# Minibinder variants against an EthD family reductase

The site on this EthD family reductase mixes nonpolar side chains with acidic and basic ones across helices and strands. A binder must cover the nonpolar surface without burying charges that lack a partner. All structures and outcomes here are computed predictions, so real binding may differ.

Target sequence: MIKVSFLYANEEGKNFNMDYYTGTHMPMVHQRLDSMGLLRSEIETGVSSADPNAPAPFVAVGNLYFNTTDEVHEGFKTHGRELMGDTANYTDIRPQIQISELV

Starting 72-residue binder: SREQAIAEEMAQLKQLVYLNKQMVAYNQRIMRRLQAMGGGAQIKADKRRVQRNIDELRGMIADDNARLEELS

Predicted complex (target, then binder):
């Protein structure tokens, strides 16, 4: 199983519109990628660092799950420009992107 | 406006280039694992598929970088 993580660093002066991300962006991701092997998604809001009195390193994390890297490849080849381009509608934070294999 | 449309297209291209570079690196790690395995028919087919993925991603990165240069 493959996980594609989008990590939005907690940066002073930057904004993240969680209502748009949950209510518009992620539904659009599913509308484009469900037929291309997207199994599920997760959205995380940062609570804290390991020190509960320190801010979270990431204000938000989005996770997409696929069975194979080929599905990730074909999905983003087909829809990636539109989906990545929608980022400007909910944040001015450039996400860190990690592709992981679940073990 | 035209300026807003250009800025939006550039942002889209930059994000896509970043993702596709991560995908190249991942496919290269898969290729290294396959190269360490035997030469059975399934392994050879997997190598061809992974190499095709790498070639496509590199082409997409090159096209998007060329478009970014046009817009800058």
């Amino acid at each position: 199983m493959i996980k594609v993580s989008f990590l939005y660093a907690n940066e002073e002066g930057k904004n993240f519109n969680m209502d748009y991300y949950t209510g518009t962006h992620m539904p659009m991701v599913h509308q484009r990628l469900d037929s291309m092997g997207l199994l599920r998604s997760e959205i995380e809001t940062g609570v804290s660092s390991a020190d509960p009195n320190a801010p979270a390193p990431f204000v938000a994390v989005g996770n997409l799950y696929f069975n194979t890297t080929d599905e990730v490849h074909e999905g983003f080849k087909t829809h990636g420009r539109e989906l990545m381009g929608d980022t400007a509608n909910y944040t001015d934070i450039r996400p860190q992107i990690q592709i992981s294999e679940l073990v | 406006s035209r300026e807003q449309a250009i800025a939006e297209e550039m942002a889209q291209l930059k994000q896509l280039v970043y993702l596709n570079k991560q995908m190249v690196a991942y496919n290269q790690r898969i290729m290294r694992r396959l190269q360490a395995m035997g030469g059975g028919a399934q392994i050879k087919a997997d190598k061809r598929r992974v190499q095709r993925n790498i070639d496509e991603l590199r082409g997409m990165i090159a096209d998007d970088n060329a478009r970014l240069e046009e817009l800058s």

Mutations are made in the current lead, initially the starting binder, whose two helices face the site.

## 1. Positions 19 and 33

The first variant changes leucine 19 to glutamate and arginine 33 to leucine in helix 1. The original leucine contacts target Phe76 and Ile97, and the arginine pairs with target Glu101. If both are introduced, the predicted verdict for binding is severe impairment. No reliable complex emerges. Burying a charge is a plausible cause, although the lost salt bridge may contribute.

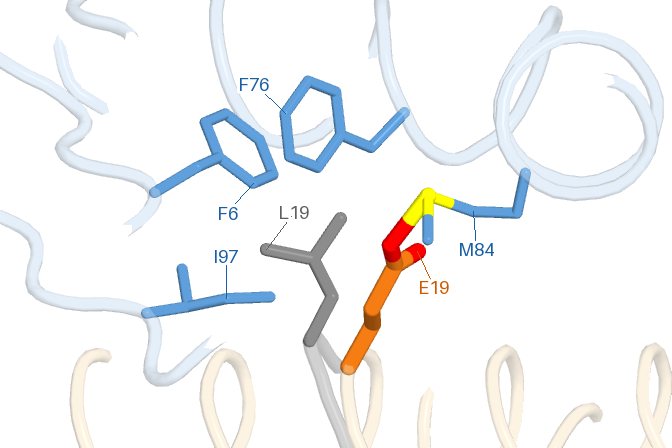
Leucine 19 (gray) to glutamate (orange), with target Phe6, Phe76, Met84 and Ile97 (blue). Throughout, dashed lines are the polar contacts of just the one model drawn; the text counts only contacts that most of the models share.

## 2. Position 12

Glutamine 12 to methionine alters a helix 1 contact with target Gly85. This mutation greatly improves predicted binding and is carried forward. Methionine additionally reaches target Arg81 and Met84, probably burying more nonpolar surface with its flexible chain.

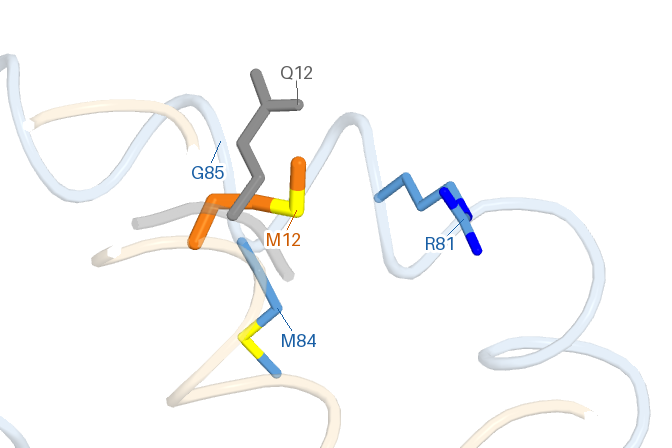
Glutamine 12 to methionine, with target Arg81, Met84 and Gly85.

## 3. Position 16

Leucine 16 to glutamate replaces a helix 1 residue lying against target Gly80, Arg81 and Met84. In its presence, modelled binding appears essentially unaffected, and the lead stands. Glutamate retains only Arg81, forming a salt bridge that may offset the lost packing.

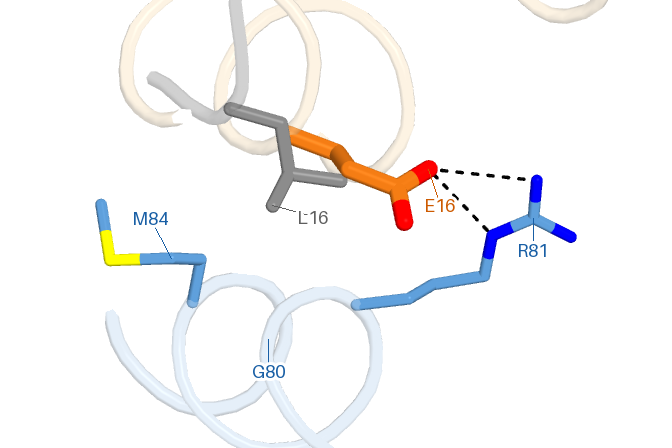
Leucine 16 to glutamate, with target Gly80, Arg81 and Met84.

## 4. Position 64

Aspartate 64 to tryptophan changes the helix 2 partner of target Arg81. The predicted verdict is impaired binding, so aspartate stays. Tryptophan only grazes the arginine, apparently too little to replace a salt bridge.

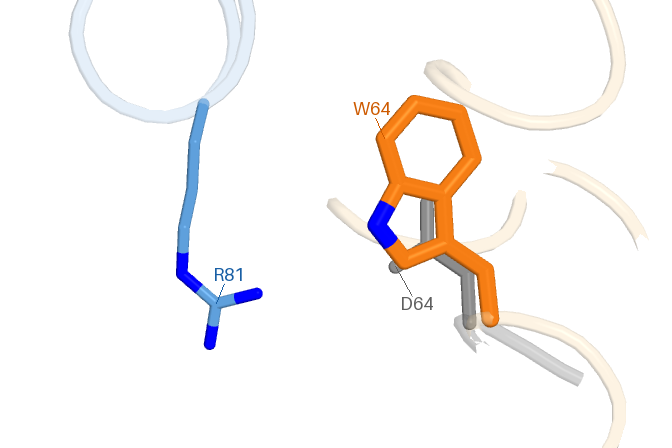
Aspartate 64 to tryptophan, with target Arg81.

## 5. Position 25

Alanine 25 to lysine affects a helix 1 position without persistent target contact. The mutation has little effect on predicted binding and is not retained. Lysine also finds no lasting partner, which probably explains the tolerance.

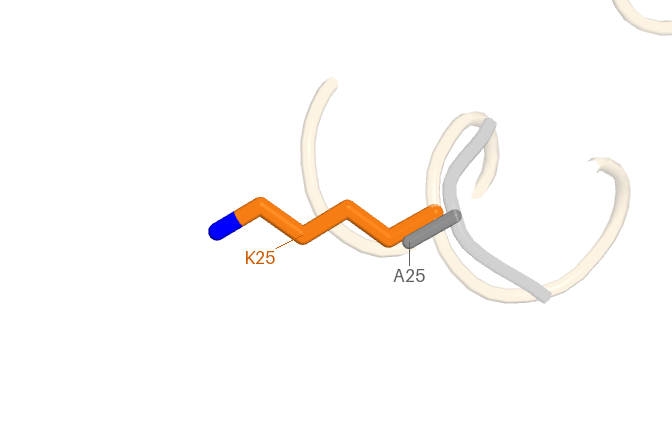
Alanine 25 to lysine, with no target residue close enough to show.

## 6. Positions 27 and 49

Asparagine 27 to aspartate accompanies arginine 49 to tyrosine. The asparagine, in helix 1, brushes target Thr69, while the arginine, in helix 2, pairs with target Asp70. Modelled binding appears diminished, and neither is kept. Aspartate makes no stable contact, and tyrosine hydrogen-bonds to Asp70. Losing the salt bridge may matter, but neither mutation is tested alone.

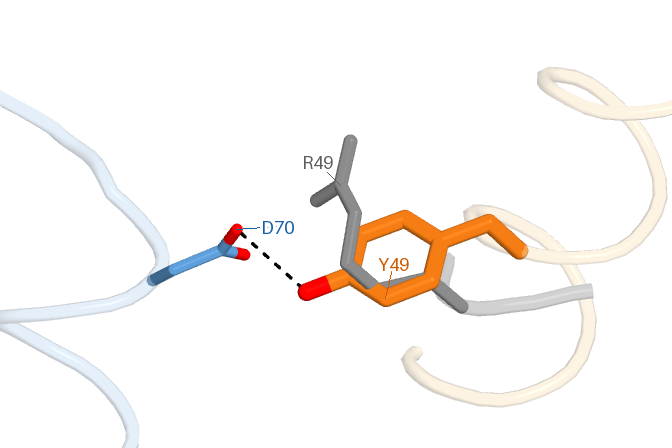
Arginine 49 to tyrosine, with target Asp70.

## 7. Positions 22 and 57

This variant combines glutamine 22 to asparagine with leucine 57 to phenylalanine. The glutamine skims target Ile97 and Ile99 from helix 1, and the leucine meets target His73 from helix 2. The computed verdict is severe impairment, leaving the lead unchanged. The binder cannot be placed reliably, so contacts offer no explanation.

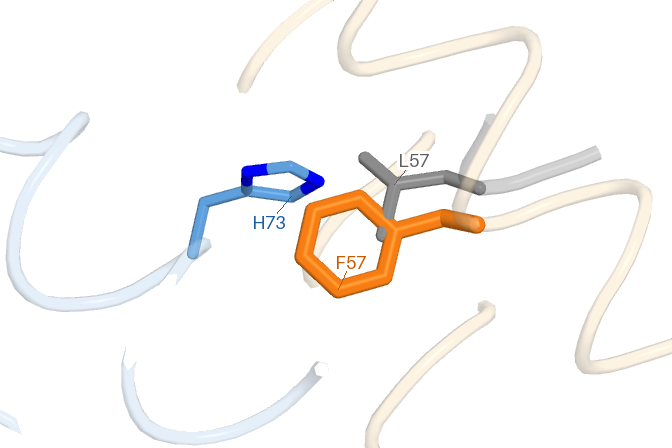
Leucine 57 to phenylalanine, with target His73.

## 8. Positions 18 and 26

Tyrosine 18 to isoleucine joins tyrosine 26 to phenylalanine in helix 1. The first tyrosine contacts target Gln96 and Ile97; the second contacts target Ile2, Thr69 and Ile99 and hydrogen-bonds to Glu101. The pair leaves predicted binding about the same and is not adopted. Isoleucine shifts to target Arg94 and phenylalanine loses only Glu101, suggesting that neither hydroxyl is essential.

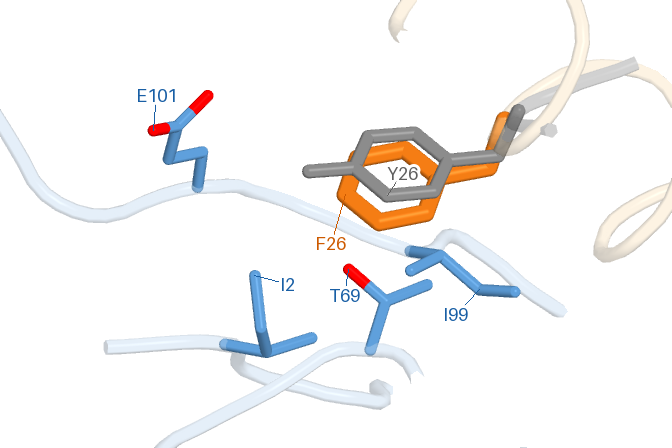
Tyrosine 26 to phenylalanine, with target Ile2, Thr69, Ile99 and Glu101.

## 9. Position 56

Glutamate 56 to proline replaces a helix 2 residue that hydrogen-bonds to target His73 and pairs with Lys77, near the like-charged Glu74. Modelled binding appears sharply diminished, so glutamate remains. Proline keeps only marginal contact with His73 and, lacking a backbone amide hydrogen, probably also disturbs the helix.

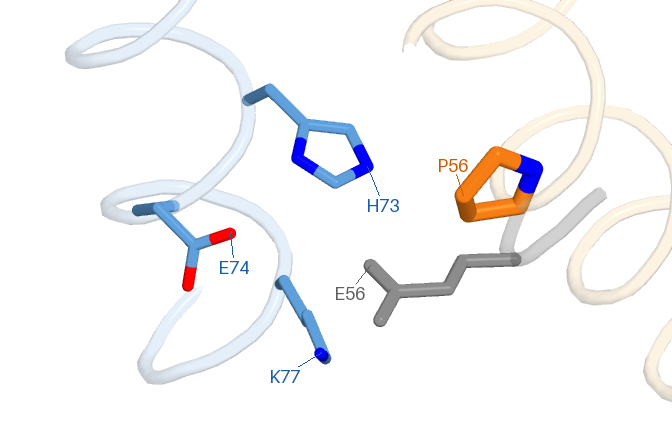
Glutamate 56 to proline, with target His73, Glu74 and Lys77.

## 10. Position 23

Methionine 23 to leucine alters a helix 1 residue facing target Val72, His73 and Ile99. The predicted verdict is a large improvement, making this the current lead. Leucine keeps those contacts and adds target Thr69. Binder Leu19 now reaches target Ile99, and binder Gln22 hydrogen-bonds to the target backbone at Ile97. The shorter, branched side chain may seat the helix better against the strand.

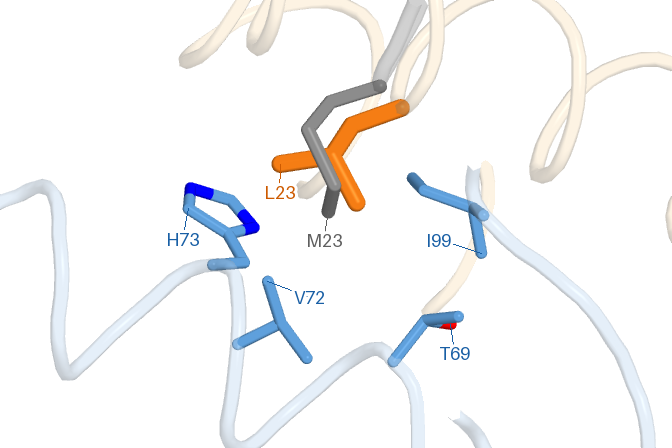
Methionine 23 to leucine, with target Thr69, Val72, His73 and Ile99.

## 11. Position 8

Glutamate 8 to tyrosine changes a helix 1 contact with target Ala88. The mutation strongly impairs predicted binding and is dropped. Tyrosine hydrogen-bonds to the backbone of target Gly85, while binder Leu19 and Gln22 lose their new strand contacts, suggesting that the ring displaces the helix.

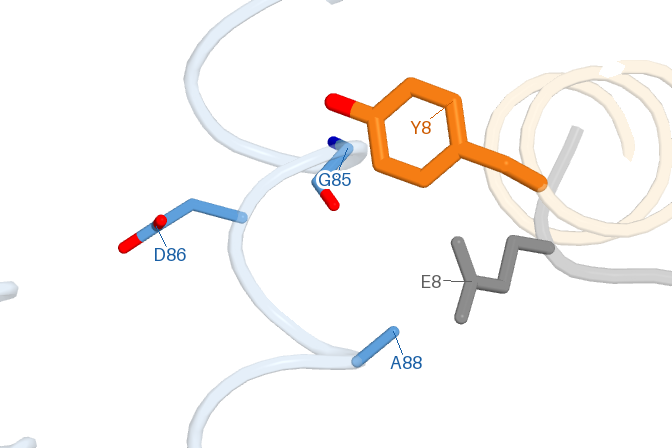
Glutamate 8 to tyrosine, with target Gly85, Asp86 and Ala88.

## 12. Position 26

Tyrosine 26 to alanine removes a ring that now contacts target Thr69 and hydrogen-bonds to Glu101. Modelled binding appears largely unaffected, and the lead stands. Alanine scarcely reaches Thr69, so the ring seems dispensable.

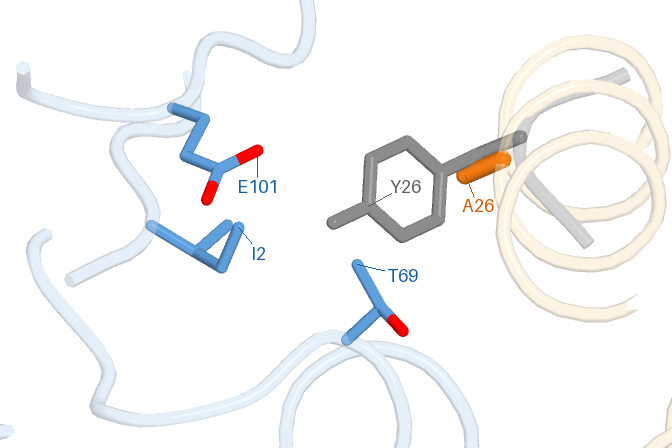
Tyrosine 26 to alanine, with target Ile2, Thr69 and Glu101.

## 13. Position 15

Glutamine 15 to isoleucine affects a helix 1 residue that contacts target Met84, Thr87 and Pro95, hydrogen-bonding to the threonine. The expected verdict for binding is impairment, so glutamine stays. Isoleucine keeps these neighbors but cannot form the hydrogen bond, a likely cost alongside contacts lost by binder Leu19 and Gln22.

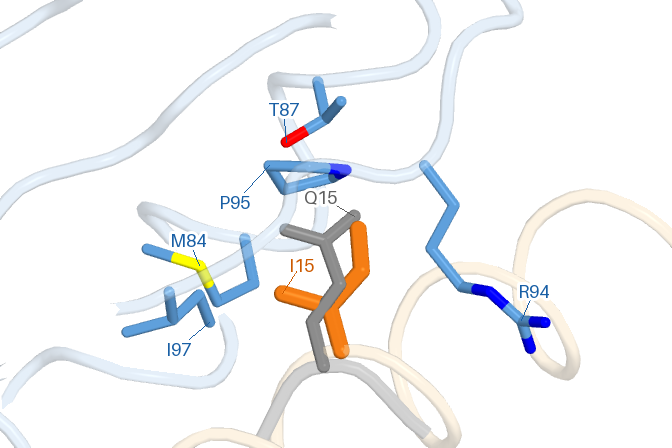
Glutamine 15 to isoleucine, with target Met84, Thr87, Arg94, Pro95 and Ile97.

## 14. Position 60

Methionine 60 to arginine replaces a helix 2 residue resting against target Lys77. The mutation greatly impairs predicted binding and is discarded. Arginine adds a hydrogen bond to that lysine's backbone, but binder Leu19 and Leu23 lose contacts. A longer, positive side chain beside lysine may shift the binder.

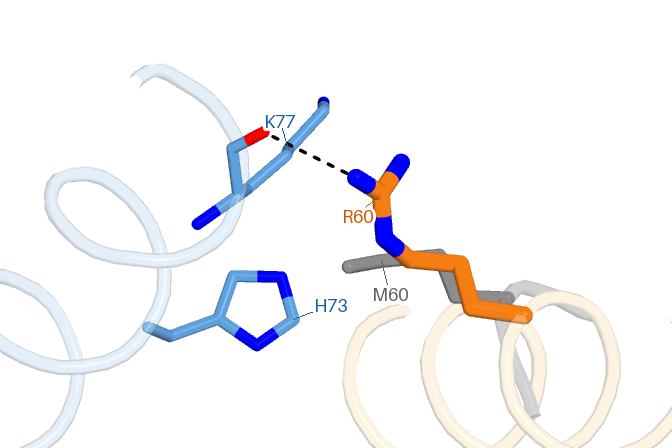
Methionine 60 to arginine, with target His73 and Lys77.

## 15. Positions 14 and 53

Lysine 14 to glutamine accompanies asparagine 53 to tyrosine. The lysine, in helix 1, lies near target Arg94; the asparagine, in helix 2, hydrogen-bonds to target Asp70 and touches His73. Modelled binding appears greatly diminished, and neither is kept. Glutamine hydrogen-bonds to Arg94 and tyrosine retains both partners, yet binder Leu19 and Gln22 lose contacts. Tyrosine's bulk could be responsible, but the mutations are not separated.

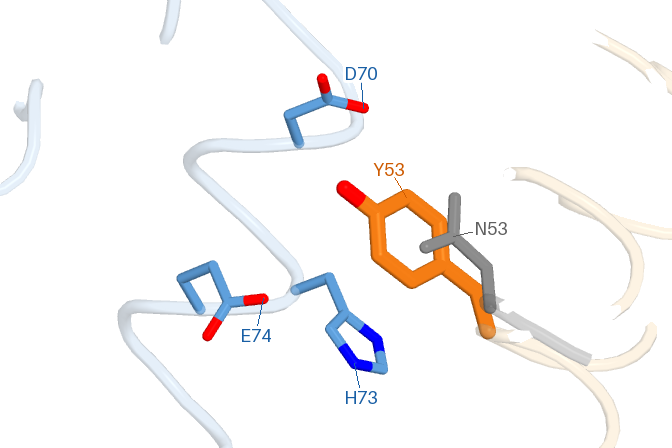
Asparagine 53 to tyrosine, with target Asp70, His73 and Glu74.

## 16. Positions 16 and 64

Leucine 16 to histidine and aspartate 64 to glutamine change two partners of target Arg81, one nonpolar and one ionic. The predicted verdict is severe impairment, leaving the lead unchanged. Histidine contacts target Gly80 and Met84 and hydrogen-bonds to the Phe76 backbone, while glutamine disengages. Both leave Arg81, and its new salt bridge with binder Glu9 apparently cannot compensate.

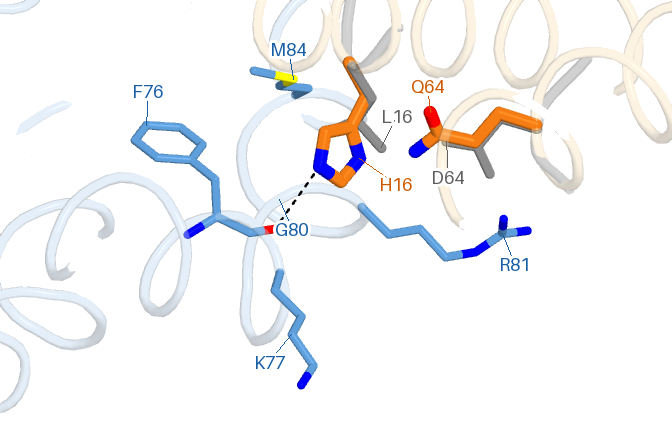
Leucine 16 to histidine and aspartate 64 to glutamine, with target Phe76, Lys77, Gly80, Arg81 and Met84.

## 17. Positions 16 and 23

Leucine 16 to alanine joins leucine 23 to alanine. The first leucine covers target Gly80, Arg81 and Met84, and the second target Thr69, Val72, His73 and Ile99. The pair strongly impairs predicted binding and is dropped. No dependable bound arrangement results, possibly because two methyl groups cover too little nonpolar surface.

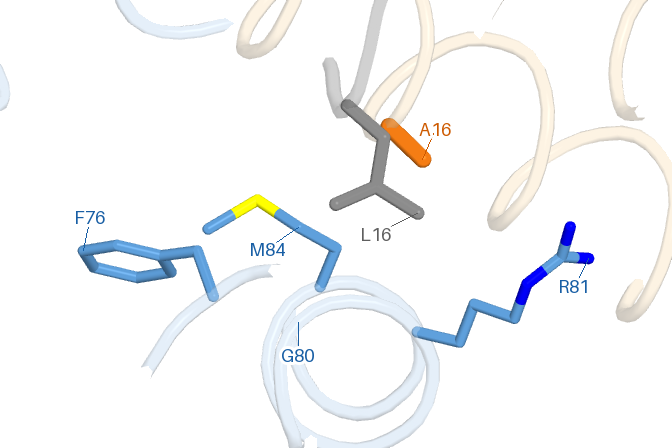
Leucine 16 to alanine, with target Phe76, Gly80, Arg81 and Met84.

## 18. Positions 18 and 26

Tyrosine 18 to aspartate and tyrosine 26 to alanine replace one ring against target Gln96 and Ile97 and another against target Thr69 and Glu101. Modelled binding appears enhanced, and both are carried forward. Aspartate forms a salt bridge with target Arg94, while alanine only brushes Thr69. Because the alanine alone is neutral in variant 12, the new charge pair probably supplies the gain.

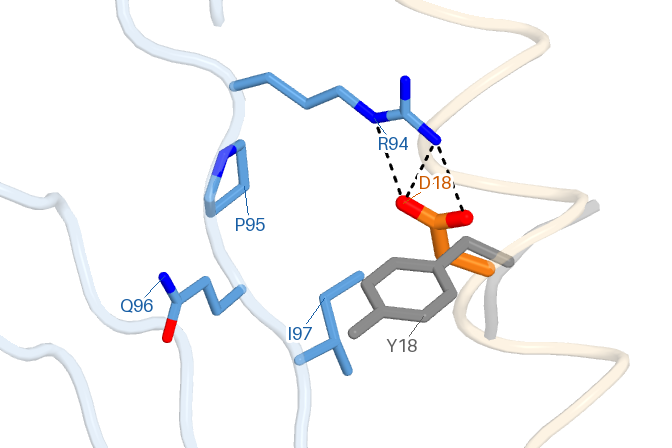
Tyrosine 18 to aspartate, with target Arg94, Pro95, Gln96 and Ile97.

## What the predictions favor

The best design overall carries Met12, Asp18, Leu23 and Ala26. It has a confidently modelled interface and far better predicted binding than the start.

Final sequence: SREQAIAEEMAMLKQLVDLNKQLVAANQRIMRRLQAMGGGAQIKADKRRVQRNIDELRGMIADDNARLEELS

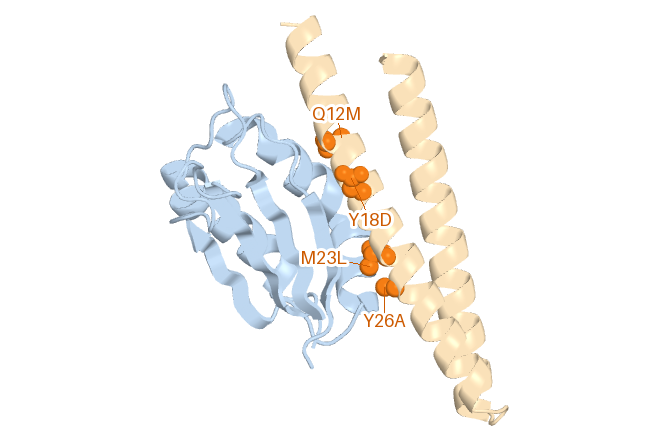
The final complex, with the target pale blue, the binder pale orange and side chains that differ from the start as orange spheres.

On helix 1, the predictions favor medium-sized nonpolar side chains: binder Met12, Leu16, Leu19 and Leu23 cover the surface around target Met84, Phe76, Val72 and Ile99. Polar partners flank them, with binder Gln15 hydrogen-bonding to target Thr87, binder Gln22 to the target's Ile97 backbone, and binder Asp18 pairing with target Arg94. Binder position 16 also tolerates glutamate, and positions 25 and 26 appear permissive.

On helix 2, they favor complementary charges, with binder Arg49, Glu56 and Asp64 meeting target Asp70, Lys77 and Arg81, respectively. Binder Asn53, Leu57 and Met60 fill in between.

They disfavor proline at binder position 56, large rings at 8 or 64, arginine at 60 and isoleucine at 15. Paired mutations also caution against a charge at 19 or truncating both 16 and 23. A new hydrogen bond is not expected to help if it costs the contacts along the target's strand.